# Designing a minibinder for N-(5'-phosphoribosyl)anthranilate isomerase

The target is bacterial N-(5'-phosphoribosyl)anthranilate isomerase.

Target sequence: MKVKFCGMTNYDDVKAAIELGVDFIGFVFYPKSKRFISFEEAKRITERIKGEVKTVGIFVNQNEDQIKKAVDFLGLDYAQVYVDVGVKNTIRVYRIKDKLPEVRKEGLLLFDAYTEKIGGAAKSFNWDMLKGFKDKDRLFVAGGINAENVQKIKSLDLFGVDLVSGIEAYPGKKDISKMKEFLEVARSKR

Starting binder sequence: LNFKERFKGKTKIEMIFLVWDILNEMARSDKKYTDEEVEEAIKENIEDPEIREYFRKEWRKQNR

Backbone model:
């Protein structure tokens, strides 16, 4: 099971995540997010880490051309998007309330708990809904995931999990002890 | 609005991303900017005519 730490705002948190062996990191380019990072600061980070981890840009309010330019400029491995765009490596987000959507036929997926605002509260949808879902091997699950509840997810054979608040000291600042604990629990054979 | 120093030594592509970053900073601010304030800031802070026009177009898209 892959692990993605999203909402990275500074090099020190990214470096710590890489040293702990995270699979993916995410940068949020949505200005209304508490975890927003500028393109200039993200560039300074991506230049320093040079392929040490898979990088994901989160795009909410950008069009396809802007996303393509940002992916190329930053050297991102993926663009995480809320609508289908003609960009090569995307993670398609669906917000989950009370039923599973029809999903696109190819590429990585991300299911997040529904909130009225994108990037809202650390809340989980009912993961038991996934037991019959056929595309789990290309699916990230997000929303309220932490070291205390990850064992429930591990039995679902998902592609990965995405964490934001469950590894933070406060919005936009990661907690190294929480990141370490999560990876230890998530990767344990127990 | 004072961002002239930020454009110094930038390539064309770097200036495009700087425009996006500036527009995002403005969107995060509690202050509402008039079209006149934005036009004056563009003229005072940006020397490249193509980047000036790019900023104007992106501002209009966000503010209708």

All structures and binding outcomes here are computed predictions, not measurements.

## Design 1: R28M

Up, down or flat: how does the R28M variant affect predicted binding?

Result: Down, by a wide margin. In the starting binder, R28 of helix 1 hydrogen-bonds to the backbone of target loop residues P31 and S33 and rests against P31 and F36. Methionine is long and flexible too, but cannot donate those bonds, which may be why the variant cannot be placed reliably. The starting binder remains the working design.

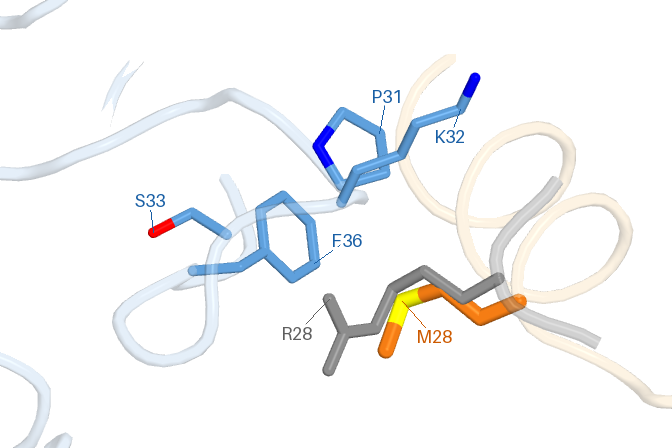
R28M beside target P31, K32, S33 and F36, with the old side chain in gray, the new one in orange and the target's residues in blue. Dashes in these pictures mark polar contacts in a single prediction; the discussion ignores those that don't recur across predictions.

## Design 2: R28V

How is predicted binding affected by R28V?

Result: Negatively. Valine still touches target P31, but both backbone hydrogen bonds and the contact with F36 disappear. Binder N24 also loses touch with F36. A short, nonpolar side chain apparently holds only part of this loop, and the mutation is dropped.

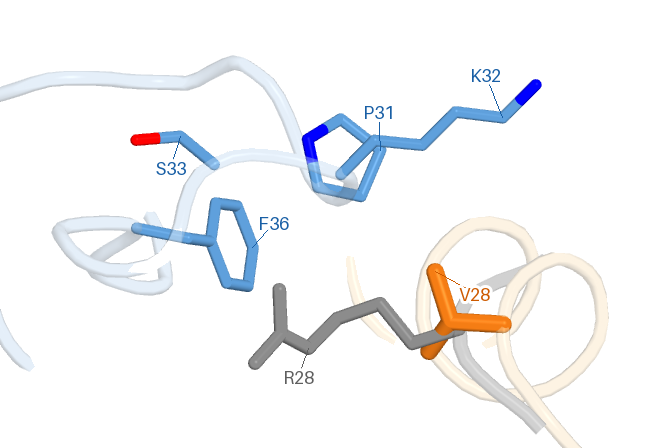
R28V with target P31, K32, S33 and F36.

## Design 3: F17A

In which direction does F17A push predicted binding?

Result: Sharply downward. Binder F17, on helix 1, nestles among target F39, K69, A70 and F73, a patch offering two aromatic rings and other nonpolar surface. Alanine probably leaves that space unfilled, and no dependable binding arrangement emerges. F17 stays.

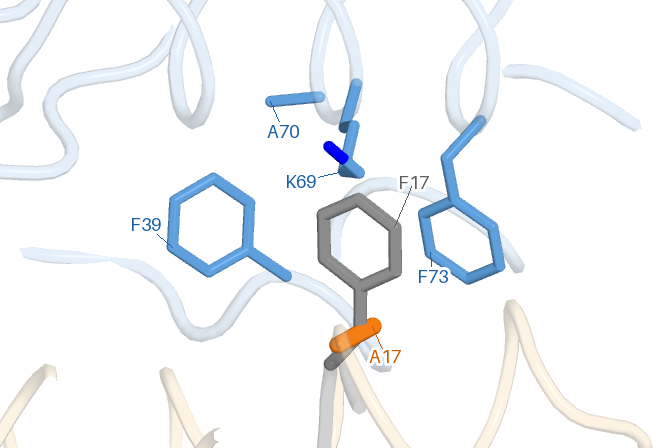
F17A with target F39, K69, A70 and F73.

## Design 4: F17Y

Does the F17Y variant send predicted binding up, send it down or leave it flat?

Result: Far down. Tyrosine keeps the ring that meets target F39, K69, A70 and F73 and adds only a hydroxyl, yet the modelled complex becomes uncertain. The patch may lack room for that group, or a partner to bond with it. The working design is unchanged.

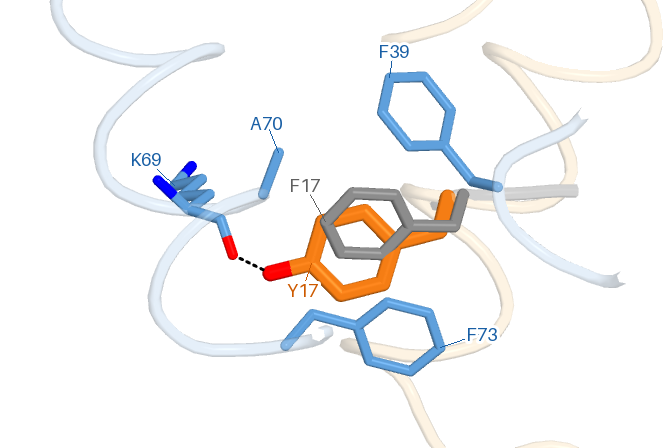
F17Y with target F39, K69, A70 and F73.

## Design 5: I13Y/R28V

How is predicted binding affected by I13Y/R28V?

Result: It isn't, really. Binder V28 again keeps only its contact with target P31. Earlier in helix 1, I13 merely grazes target F73, whereas Y13 lies against that ring and hydrogen-bonds to D72 and the backbone of K69. Since R28V alone is a setback, I13Y appears to make up the loss. The pair only draws level, so neither mutation is kept.

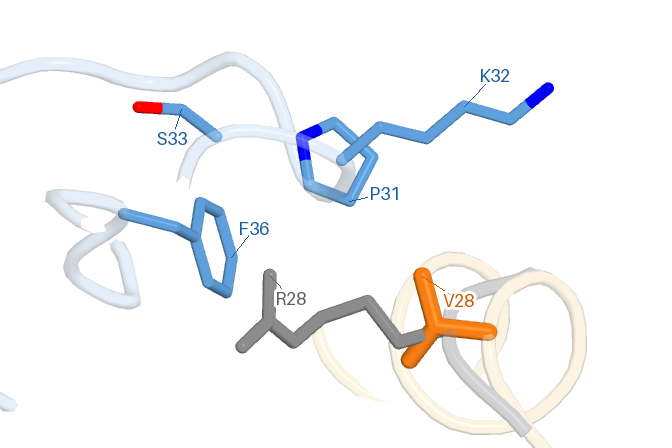
The R28V mutation of this pair, with target P31, K32, S33 and F36.

## Design 6: N24K/R28V

In which direction does N24K/R28V push predicted binding?

Result: Steeply downward. Binder N24 and R28 sit a helical turn apart, and both lean on target P31 and F36. With both replaced, the binder finds no convincing placement. R28V alone does less harm, suggesting that a long, charged lysine at 24 adds to the damage. Both mutations are discarded.

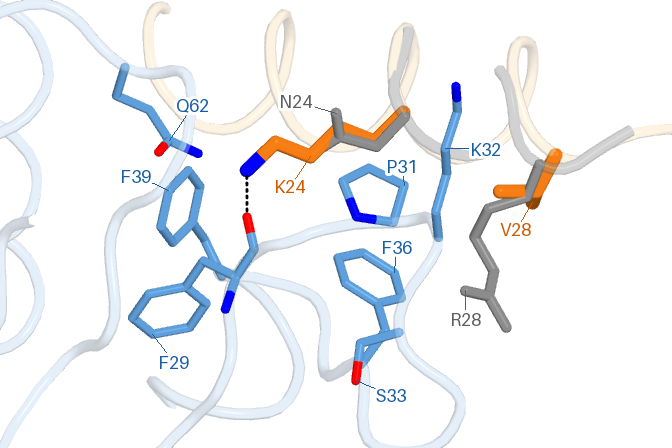
N24K/R28V with target F29, P31, K32, S33, F36, F39 and Q62.

## Design 7: R28K

Up, down or flat: what does R28K do to predicted binding?

Result: Down, heavily. Lysine preserves the positive charge, but the variant's position on the target is left in doubt. Charge alone seems insufficient: arginine's broad, flat guanidinium group can donate hydrogen bonds in several directions, which probably suits the backbone of target P31 and S33. R28 stays.

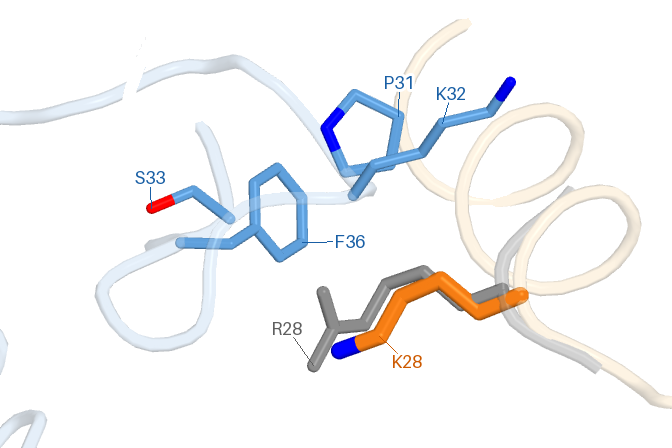
R28K with target P31, K32, S33 and F36.

## Design 8: F17E

How does predicted binding respond to F17E?

Result: Very negatively. Glutamate replaces the ring between target F39, K69, A70 and F73 with a negative charge, and no trustworthy complex results. Although target K69 is positive, the patch seems to need nonpolar bulk, and burying a carboxylate is costly. The mutation is dropped.

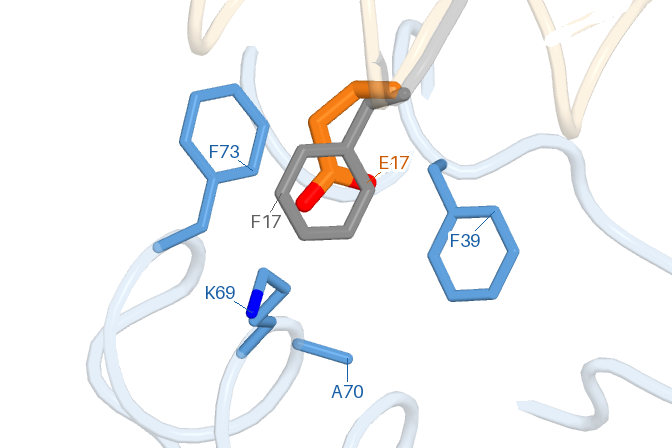
F17E, laid onto the earlier design's pose, with target F39, K69, A70 and F73.

## Design 9: L1M

In which direction does L1M push predicted binding?

Result: Upward. Position 1 lies in a loop at the start of the binder, where neither leucine nor methionine makes lasting contact with the target. The contacts do not explain the gain. The L1M variant becomes the working design.

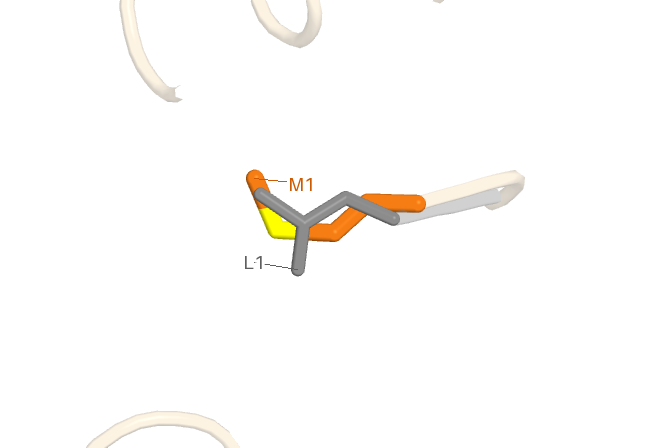
L1M, with no target residue close enough to be drawn.

## Design 10: R28I

Up, down or flat: how does adding R28I affect predicted binding?

Result: A long way down. Like valine, isoleucine touches target P31 but gives up F36 and the hydrogen bonds to the P31 and S33 backbone. Elsewhere, binder K10 gains a salt bridge with target E40, which evidently does not offset the loss. The working design keeps R28.

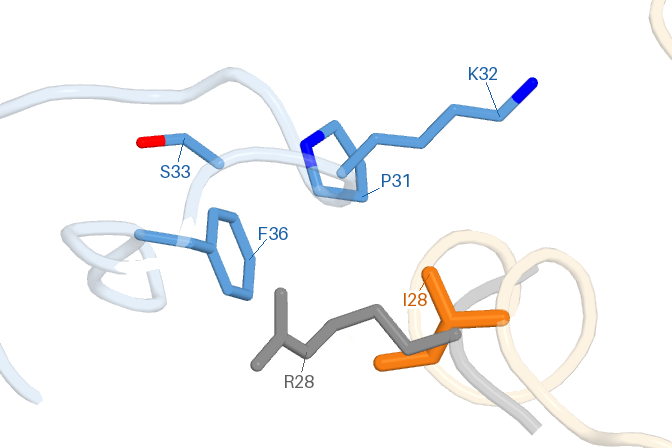
R28I with target P31, K32, S33 and F36.

## Design 11: F17Y/R28A

How is predicted binding affected by F17Y/R28A?

Result: Negatively, and severely so. The pair adds a hydroxyl at the patch around target F39 and F73 and removes the side chain that bonds to the P31 and S33 backbone. No reliable complex is found. F17Y is already very damaging by itself, so the share due to R28A is unknown. Neither is kept.

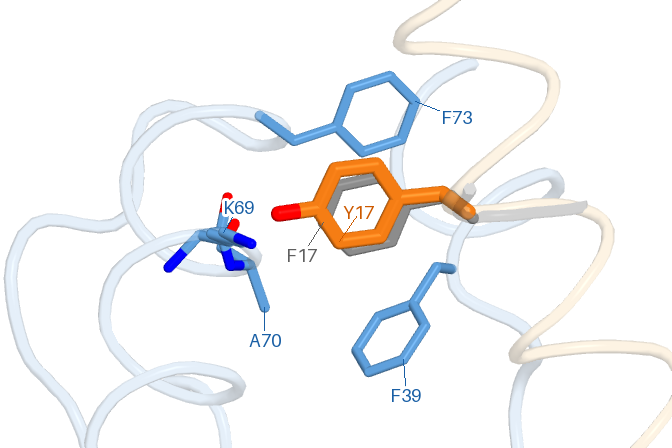
The F17Y mutation of this pair, with target F39, K69, A70 and F73.

## Design 12: W20Y/K61R

In which direction does W20Y/K61R push predicted binding?

Result: Upward. On binder helix 1, Y20 covers target F39 and Q66 as W20 does, so a smaller aromatic appears sufficient. On helix 3, K61 only brushes target N63, whereas R61 hydrogen-bonds to the backbone of target N61. Binder A27 also comes into contact with target P31. The new bond is a plausible contributor, but neither mutation is tested alone, so the credit is shared. Both join L1M in the working design.

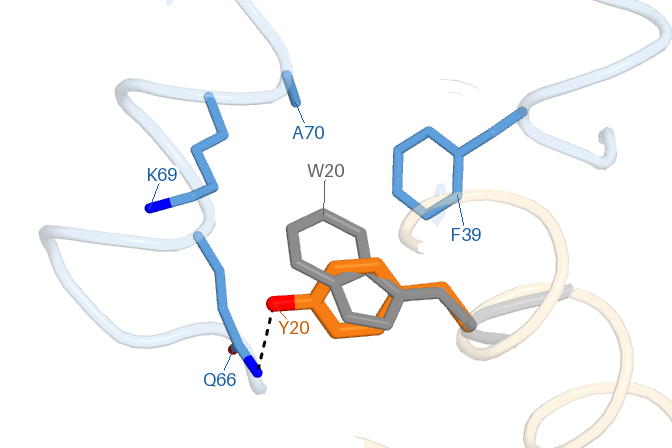
The W20Y mutation of this pair, with target F39, Q66, K69 and A70.

## Design 13: A27E

Up, down or flat: how does the A27E variant affect predicted binding?

Result: Flat. Glutamate at this helix 1 position touches target P31 just as alanine does, and its charge finds no new partner. The site seems to tolerate the longer side chain without rewarding it. The working design keeps A27.

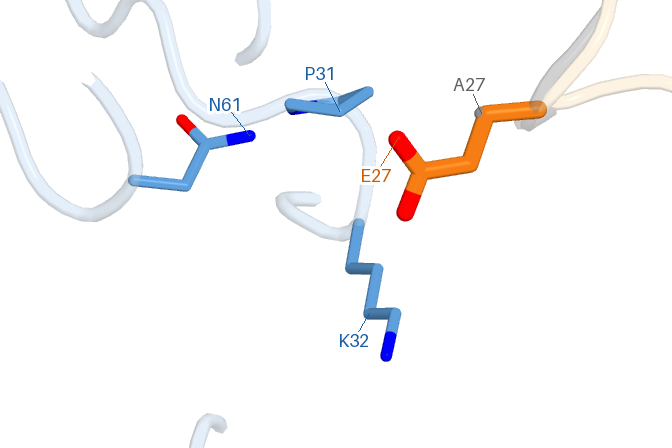
A27E with target P31, K32 and N61.

## Design 14: E14D

How is predicted binding affected by E14D?

Result: Very negatively. Binder E14, on helix 1, lies against target F73. Aspartate has the same charge but is one methylene shorter and hardly reaches the ring, and neighboring binder I13 loses its F73 contact too. Length probably matters here, and aspartate's weaker preference for helices may add to the cost. E14 stays.

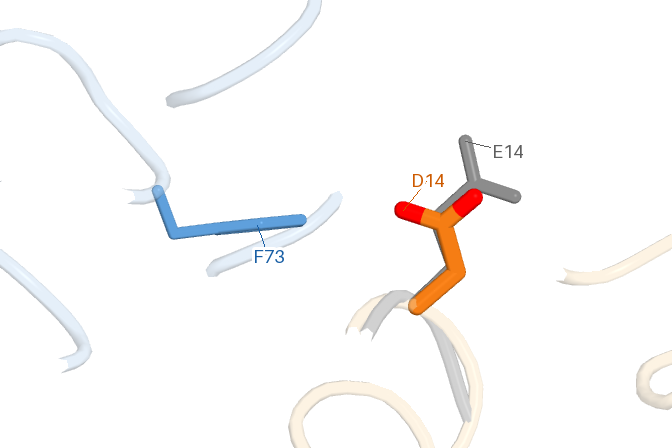
E14D with target F73.

## Design 15: Y54E

In which direction does Y54E push predicted binding?

Result: Upward. Neither tyrosine nor glutamate at this helix 3 position is in consistent contact with the target, so the contacts leave the improvement unexplained. An indirect effect through the binder's own fold or charge is possible. Y54E joins the working design.

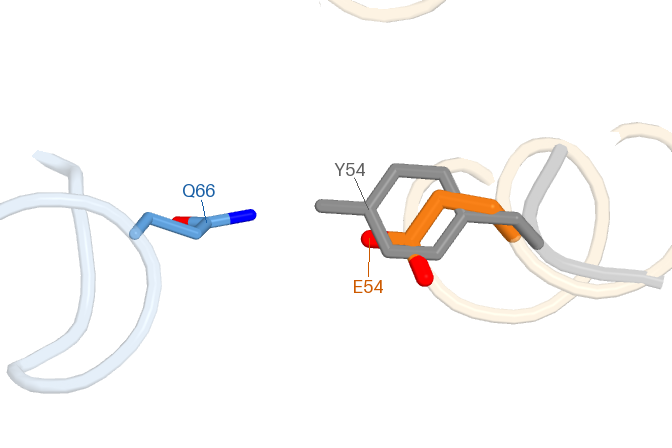
Y54E with target Q66.

## Design 16: E58R

Up, down or flat: what does E58R do to predicted binding?

Result: Down, substantially. Binder E58, on helix 3, hydrogen-bonds to target Q66, and so does R58, so no lost contact accounts for the drop. Reversing the charge one turn from binder R61 may be unfavorable, but that is a conjecture. E58 stays.

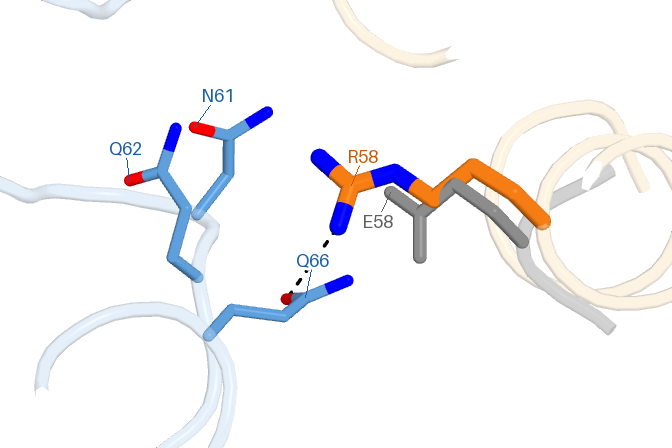
E58R with target N61, Q62 and Q66.

## Design 17: F17H/E58R

How is predicted binding affected by F17H/E58R?

Result: Strongly negatively. Histidine brings a smaller, more polar ring to target F39, K69, A70 and F73, while arginine replaces the glutamate that bonds to Q66. The variant cannot be positioned with confidence. The decline fits the other substitutions at 17, but E58R is very harmful alone, so histidine's part cannot be separated. Both are dropped.

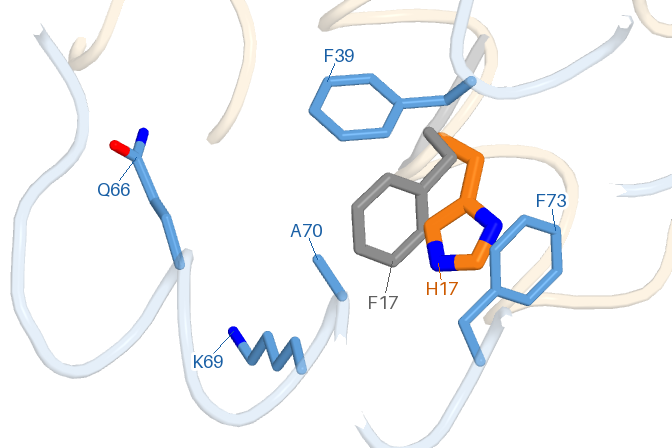
The F17H mutation of this pair, laid onto the earlier design's pose, with target F39, Q66, K69, A70 and F73.

## The final design

The best binder overall is design 15, carrying L1M/W20Y/Y54E/K61R. It is predicted to bind far better than the starting binder, and its interface is modelled with confidence.

Final sequence: MNFKERFKGKTKIEMIFLVYDILNEMARSDKKYTDEEVEEAIKENIEDPEIREEFRKEWRRQNR

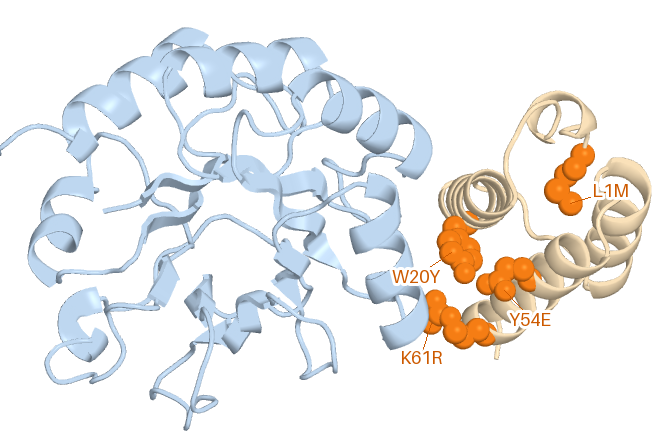
The whole final complex, with the target in pale blue, the binder in pale orange and the side chains that differ from the start as orange spheres.

## What this target wants from a binder

The predictions favor a helix 1 held at two main points. One is phenylalanine at 17, set among target F39, K69, A70 and F73. The other is arginine at 28, bonding to the backbone of target P31 and S33 and resting on F36. No replacement tried at either position matches the original when made alone.

Around these points, the favored binder keeps I13 and the full length of E14 against target F73, an aromatic at 20 over F39 and Q66, and N24 against P31 and F36. Binder D21 bonds to the backbone of target F39 and E40, and K10 forms a salt bridge with E40, though neither is tested by mutation. Position 27 accepts alanine or glutamate. Tyrosine at 13 looks promising, but is seen only alongside R28V.

On helix 3, the predictions favor glutamate at 58, bonding to target Q66. The final design also has arginine at 61, reaching Q66 and the backbone of target N61, though its benefit is seen only together with Y20. M1 and E54 are favored for reasons the contacts do not reveal.

The predictions argue against a small, polar or charged residue at 17, nonpolar residues or lysine at 28, aspartate at 14, arginine at 58 and probably lysine at 24. Even the conservative mutations F17Y, R28K and E14D carry large predicted costs, so this target appears to need the exact shape and reach of these side chains.